Side-chain changes in a nanobody designed against NapD

The target is NapD, a periplasmic nitrate reductase chaperone from Bacteroidota: MPIKSYLAHPHSGKKEELIQSLSTIEQCEIMPAQNKDVLILITETEDNAEEAILKEKLEAIESLKLLAMVSGFNTPQNN

The starting nanobody is: EVQLVESGGGLVQPGGSLTLSCAASGFTDIPINMAWYRQAPGKKRELVAGIHINGKTMYMDSVKGRFTISRDNAKNSVYLQMNSLRAEDTAVYYCAAEGLVPDSPGGSEKYWGQGTLVTVSS

Numbering runs sequentially along each chain, without an antibody scheme. The site combines hydrophobic strand residues of NapD, including Ile3, Leu7, Met31 and Ile40, with the stretch from Val70 to Phe73 and a polar loop carrying Gln34 and Lys36. All three nanobody CDRs touch it. Both the structures and the binding outcomes drawn from them are computed, not measured.

1. Changing serine 104 to glycine in CDR3 leaves predicted binding about the same. The serine's backbone hydrogen-bonds to target Lys36, whereas glycine only grazes that residue. The bond seems dispensable, and the starting design stays.

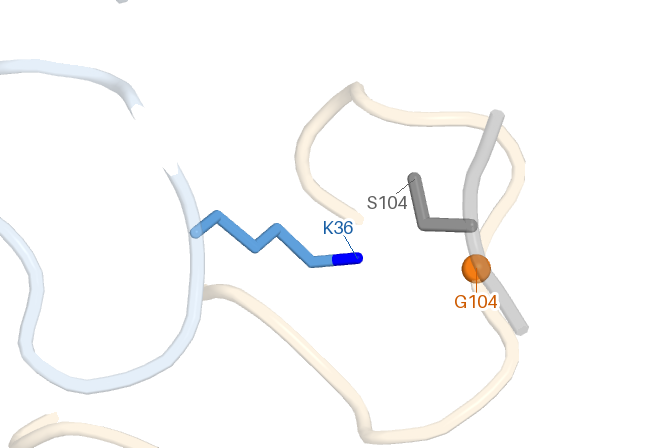
Serine 104 to glycine beside Lys36, with the old side chain gray, the new one orange and target residues blue. These views use one predicted model apiece and draw its polar contacts as dashes; the discussion ignores those that don't recur across predictions.

2. Histidine 52 to phenylalanine with glutamate 98 to histidine is neither favored nor disfavored. In CDR2, Phe52 adds target Lys4 to its contacts with Ile3 and Phe73. In CDR3, His98 keeps its packing but gives up hydrogen bonds to target Ser71 and Gly72. New bonds from binder Asn33 to target Ser5 and Ser71 may compensate.

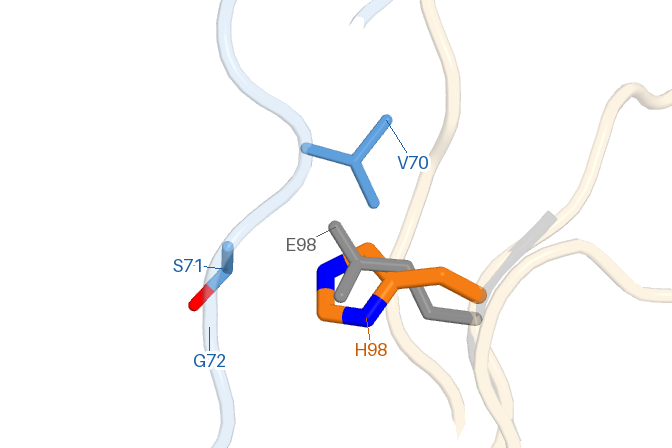
Glutamate 98 to histidine, with target Val70, Ser71 and Gly72.

3. Serine 108 to tyrosine is predicted to diminish binding sharply. The CDR3 serine lightly touches target Leu7 and Val70, and a large ring may not fit there. That remains a guess, because the mutant cannot be placed reliably on NapD.

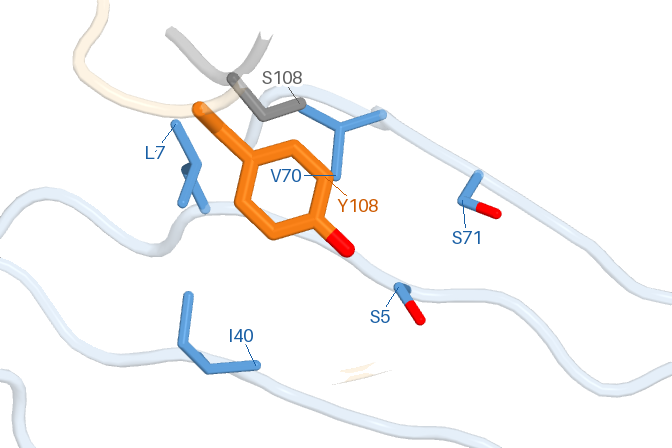
Serine 108 to tyrosine, with target Leu7, Ile40 and Val70.

4. Histidine 52 to tryptophan with serine 108 to leucine makes little predicted difference. Trp52 meets the same target residues as histidine, Ile3 and Phe73, while Leu108 settles against target Leu7 and Val70. Leucine suits that greasy patch, but binder Thr28 loses its backbone bond to target Asn35, and neither change is kept.

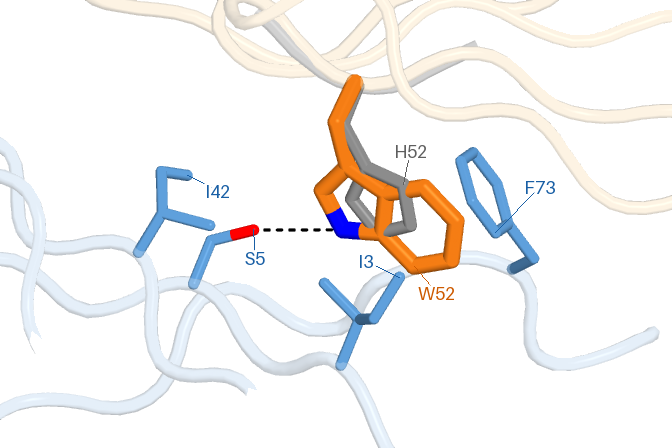
Histidine 52 to tryptophan, with target Ile3, Ser5, Ile42 and Phe73.

5. With aspartate 29 to asparagine and histidine 52 to serine, the nanobody is predicted to bind more weakly. In CDR1, Asn29 loses the hydrogen bond to the backbone of target Gln34. Little Ser52 leaves target Ile3 and hardly reaches Phe73. Either loss could be responsible.

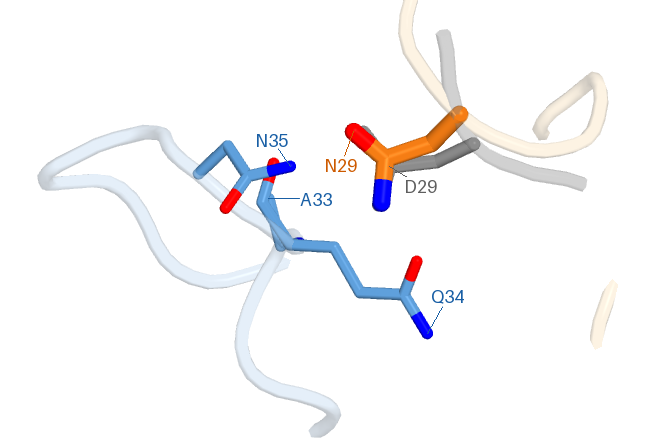
Aspartate 29 to asparagine, with target Ala33, Gln34 and Asn35.

6. Asparagine 33 to isoleucine is predicted to boost binding. The CDR1 asparagine rests only on target Phe73, while isoleucine also reaches Ser5, Val70 and Gly72. A branched hydrocarbon probably fills this largely nonpolar spot better than an amide. Binder Tyr37 also gains a hydrogen bond to the backbone of target Gly72. This becomes the best design so far.

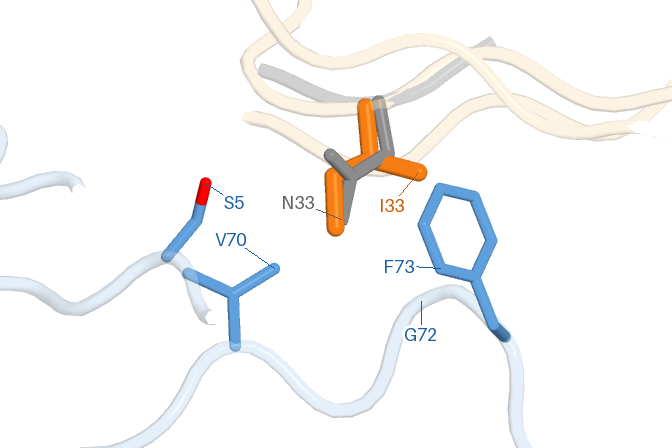
Asparagine 33 to isoleucine, with target Ser5, Val70, Gly72 and Phe73.

7. Leucine 100 to lysine is strongly disfavored by the calculation. The CDR3 leucine lies against target Leu7 and Lys36, and the mutant has no dependable bound arrangement. A positive charge is plausibly unwelcome between a hydrocarbon and another lysine.

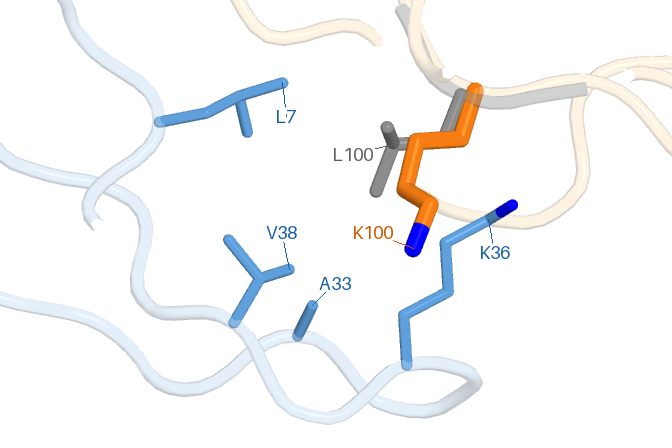
Leucine 100 to lysine, overlaid on the earlier pose, with target Leu7, Lys36 and Val38.

8. Isoleucine 30 to serine with methionine 58 to histidine is expected to help. Position 30 in CDR1 has no consistent target contact either way, and in CDR2 His58 gives up methionine's packing against target Phe73. The contacts do not explain the gain, but both changes join Ile33 in the best design so far.

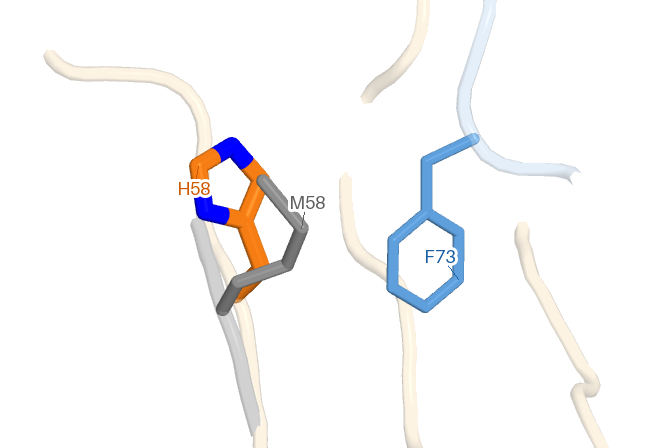
Methionine 58 to histidine, with target Phe73.

9. Threonine 28 to glutamine with serine 108 to threonine leaves predicted binding level. The longer Gln28 in CDR1 bonds to the backbone of target Gln34 and leans on Lys36, while Thr108 touches target Leu7 as well as Val70. Packing lost at binder Asp29, Ile32 and Ile53 may cancel these gains.

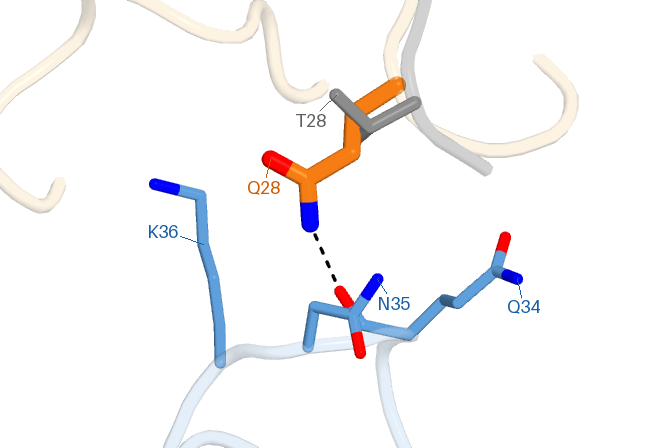
Threonine 28 to glutamine, with target Gln34, Asn35 and Lys36.

10. Isoleucine 33 to proline with lysine 110 to proline is expected to hurt badly. Beforehand, Ile33 sits against target Ser5, Val70, Ser71 and Phe73, and Lys110 in CDR3 bonds to the backbone of target Gly72. Afterward, no trustworthy complex emerges. Proline restricts the backbone and removes its amide hydrogen, so either change could distort a loop.

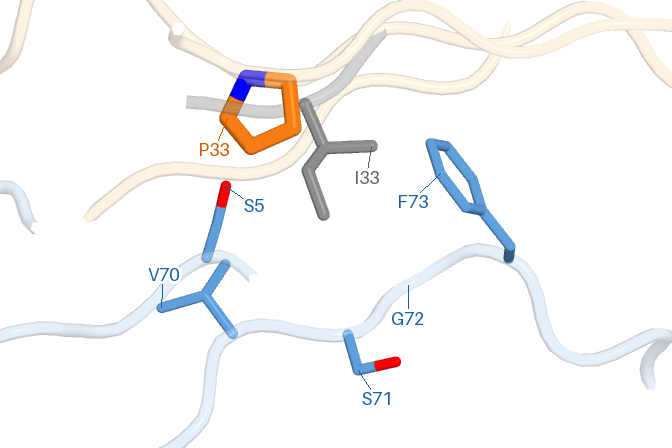
Isoleucine 33 to proline, overlaid on the earlier pose, with target Ser5, Val70 and Phe73.

11. The calculation disfavors valine 101 to glutamate combined with serine 104 to aspartate. Both CDR3 acids lie near target Lys36, yet neither forms a salt bridge. Glu101 keeps the backbone bond to that lysine, and Asp104 loses its own. The charges may shed water without gaining a partner.

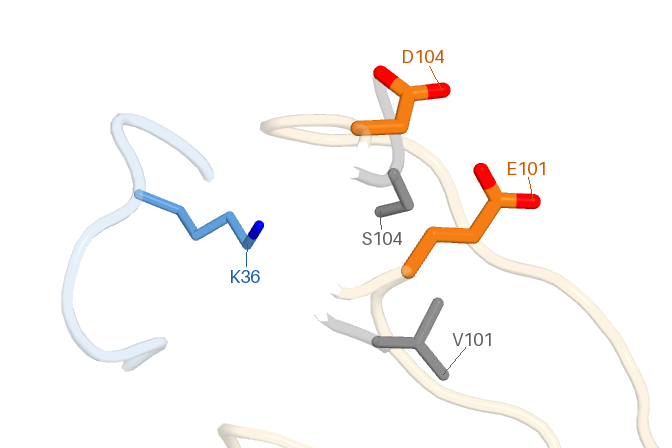
Valine 101 to glutamate and serine 104 to aspartate, with target Lys36.

12. Aspartate 29 to serine with isoleucine 32 to leucine is predicted to diminish binding. Leu32 still meets target Leu7, Ile40 and Val70, but Ser29 loses the packing on target Ala33 and the bond to Gln34. Binder Leu100 and Val101 also let go of target Lys36. Together with mutant 5, this suggests Asp29 matters, though it is never changed alone.

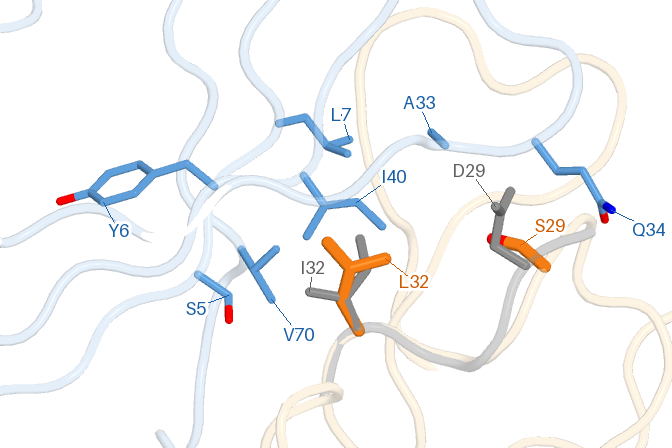
Aspartate 29 to serine and isoleucine 32 to leucine, with target Leu7, Gln34, Ile40 and Val70.

13. The isoleucine 33 to arginine mutant is predicted to bind more weakly. Arginine retains target Val70 but loses Ser5, Ser71 and Phe73, and binder His52 comes off Phe73 too. A long, charged chain seems a poor substitute for compact hydrophobic bulk.

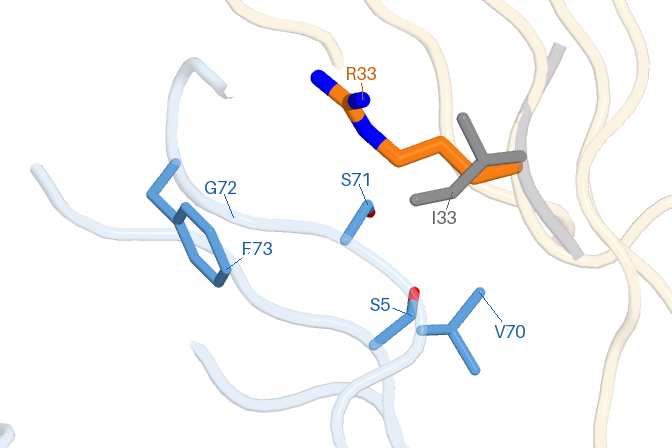
Isoleucine 33 to arginine, with target Ser5, Val70, Ser71 and Phe73.

14. Glycine 50 to alanine with serine 104 to aspartate is expected to hurt. Position 50 in CDR2 still just brushes target Phe73, and Asp104 keeps the backbone bond to target Lys36, so the contacts offer no explanation. Asp104 is shared with mutant 11, which makes it a suspect.

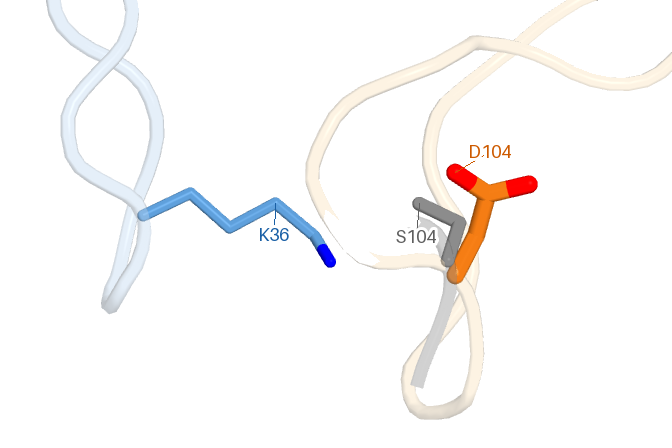
Serine 104 to aspartate, with target Lys36.

15. Glycine 107 to isoleucine with lysine 110 to proline is disfavored by the calculation. Ile107 gains packing against target Leu7, but Pro110 leaves target Gly72, and binder Val101 loses its bond to target Lys36. Either removing glycine or adding proline could constrain CDR3 awkwardly.

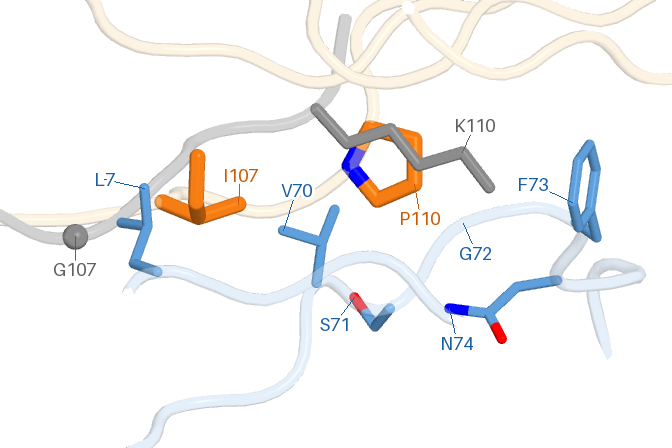
Glycine 107 to isoleucine and lysine 110 to proline, with target Leu7, Ser71, Gly72 and Asn74.

16. Threonine 28 to glutamine alone has essentially no predicted effect. Glutamine again bonds to the backbone of target Gln34 and rests on Lys36, but neighboring binder Asp29 loses its own bond to Gln34 and its packing on Ala33. One contact appears simply to replace another.

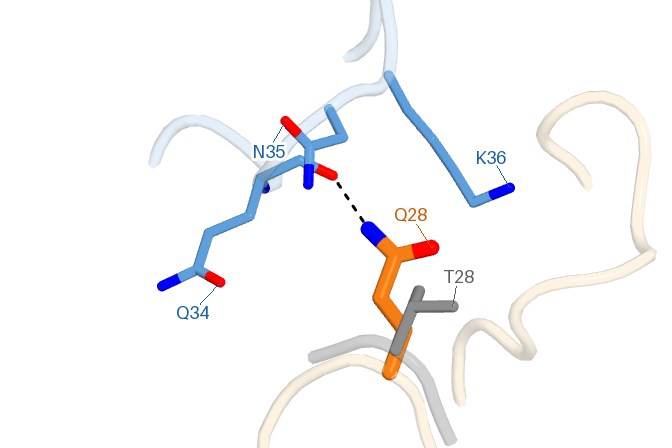
Threonine 28 to glutamine, with target Gln34, Asn35 and Lys36.

17. With glycine 106 to aspartate and lysine 110 to leucine, the nanobody is predicted to bind more tightly. Asp106 loses a backbone hydrogen bond to target His9, while Leu110 stays against target Gly72 without lysine's bond. Leucine may be cheaper to bury, but the contacts do not account for the gain, and neither change is isolated. Both are kept.

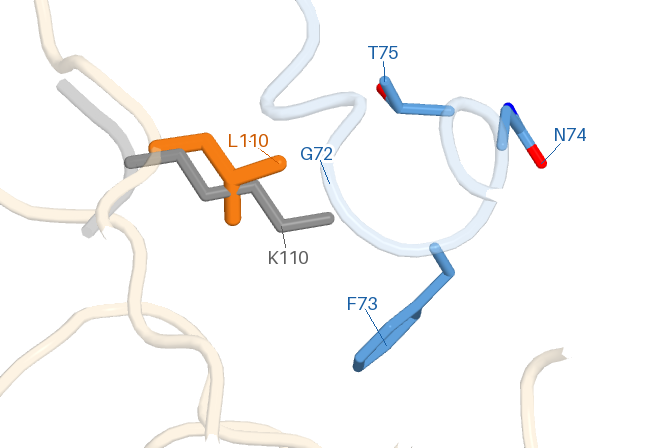
Lysine 110 to leucine, with target Gly72, Phe73, Asn74 and Thr75.

Mutant 17 is the best design overall. It carries Ser30, Ile33, His58, Asp106 and Leu110, and is predicted to bind far more tightly than the starting nanobody.

Its sequence is: EVQLVESGGGLVQPGGSLTLSCAASGFTDSPIIMAWYRQAPGKKRELVAGIHINGKTHYMDSVKGRFTISRDNAKNSVYLQMNSLRAEDTAVYYCAAEGLVPDSPDGSELYWGQGTLVTVSS

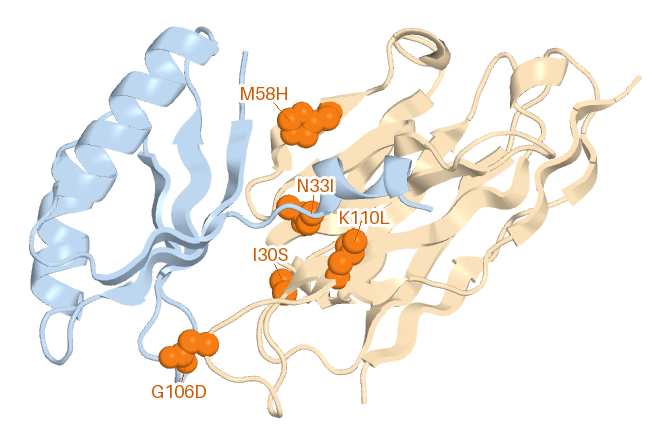
The final complex, with NapD pale blue, the nanobody pale orange and side chains that differ from the start as orange spheres.

The predictions favor hydrophobic cover over NapD's strands and its Val70 to Phe73 stretch. The clearest preference is for isoleucine at binder position 33, against target Val70, Gly72 and Phe73. In the final model, binder Ile32, Ile53 and Leu100 together cover target Leu7, Met31 and Ile40. Binder Ala35, Leu47, His52 and now His58 gather around target Phe73. Aromatic rings appear acceptable at binder position 52, and leucine at 110 is favored when paired with Asp106.

Polar contacts complete the modelled interface. Binder Asp29 bonds to the backbone of target Gln34, and binder Tyr37 and Glu98 to that of target Gly72. Binder Asn54 and Lys56 pair with target Glu29 and Glu44, respectively, although neither pairing is tested.

In the binder, the calculation argues against arginine at 33, lysine at 100 and tyrosine at 108. Paired changes also caution, less certainly, against replacing Asp29, shrinking His52, and placing aspartate at 104 or proline at 33 or 110. Extra contacts from positions 28 and 108 bring no net predicted gain.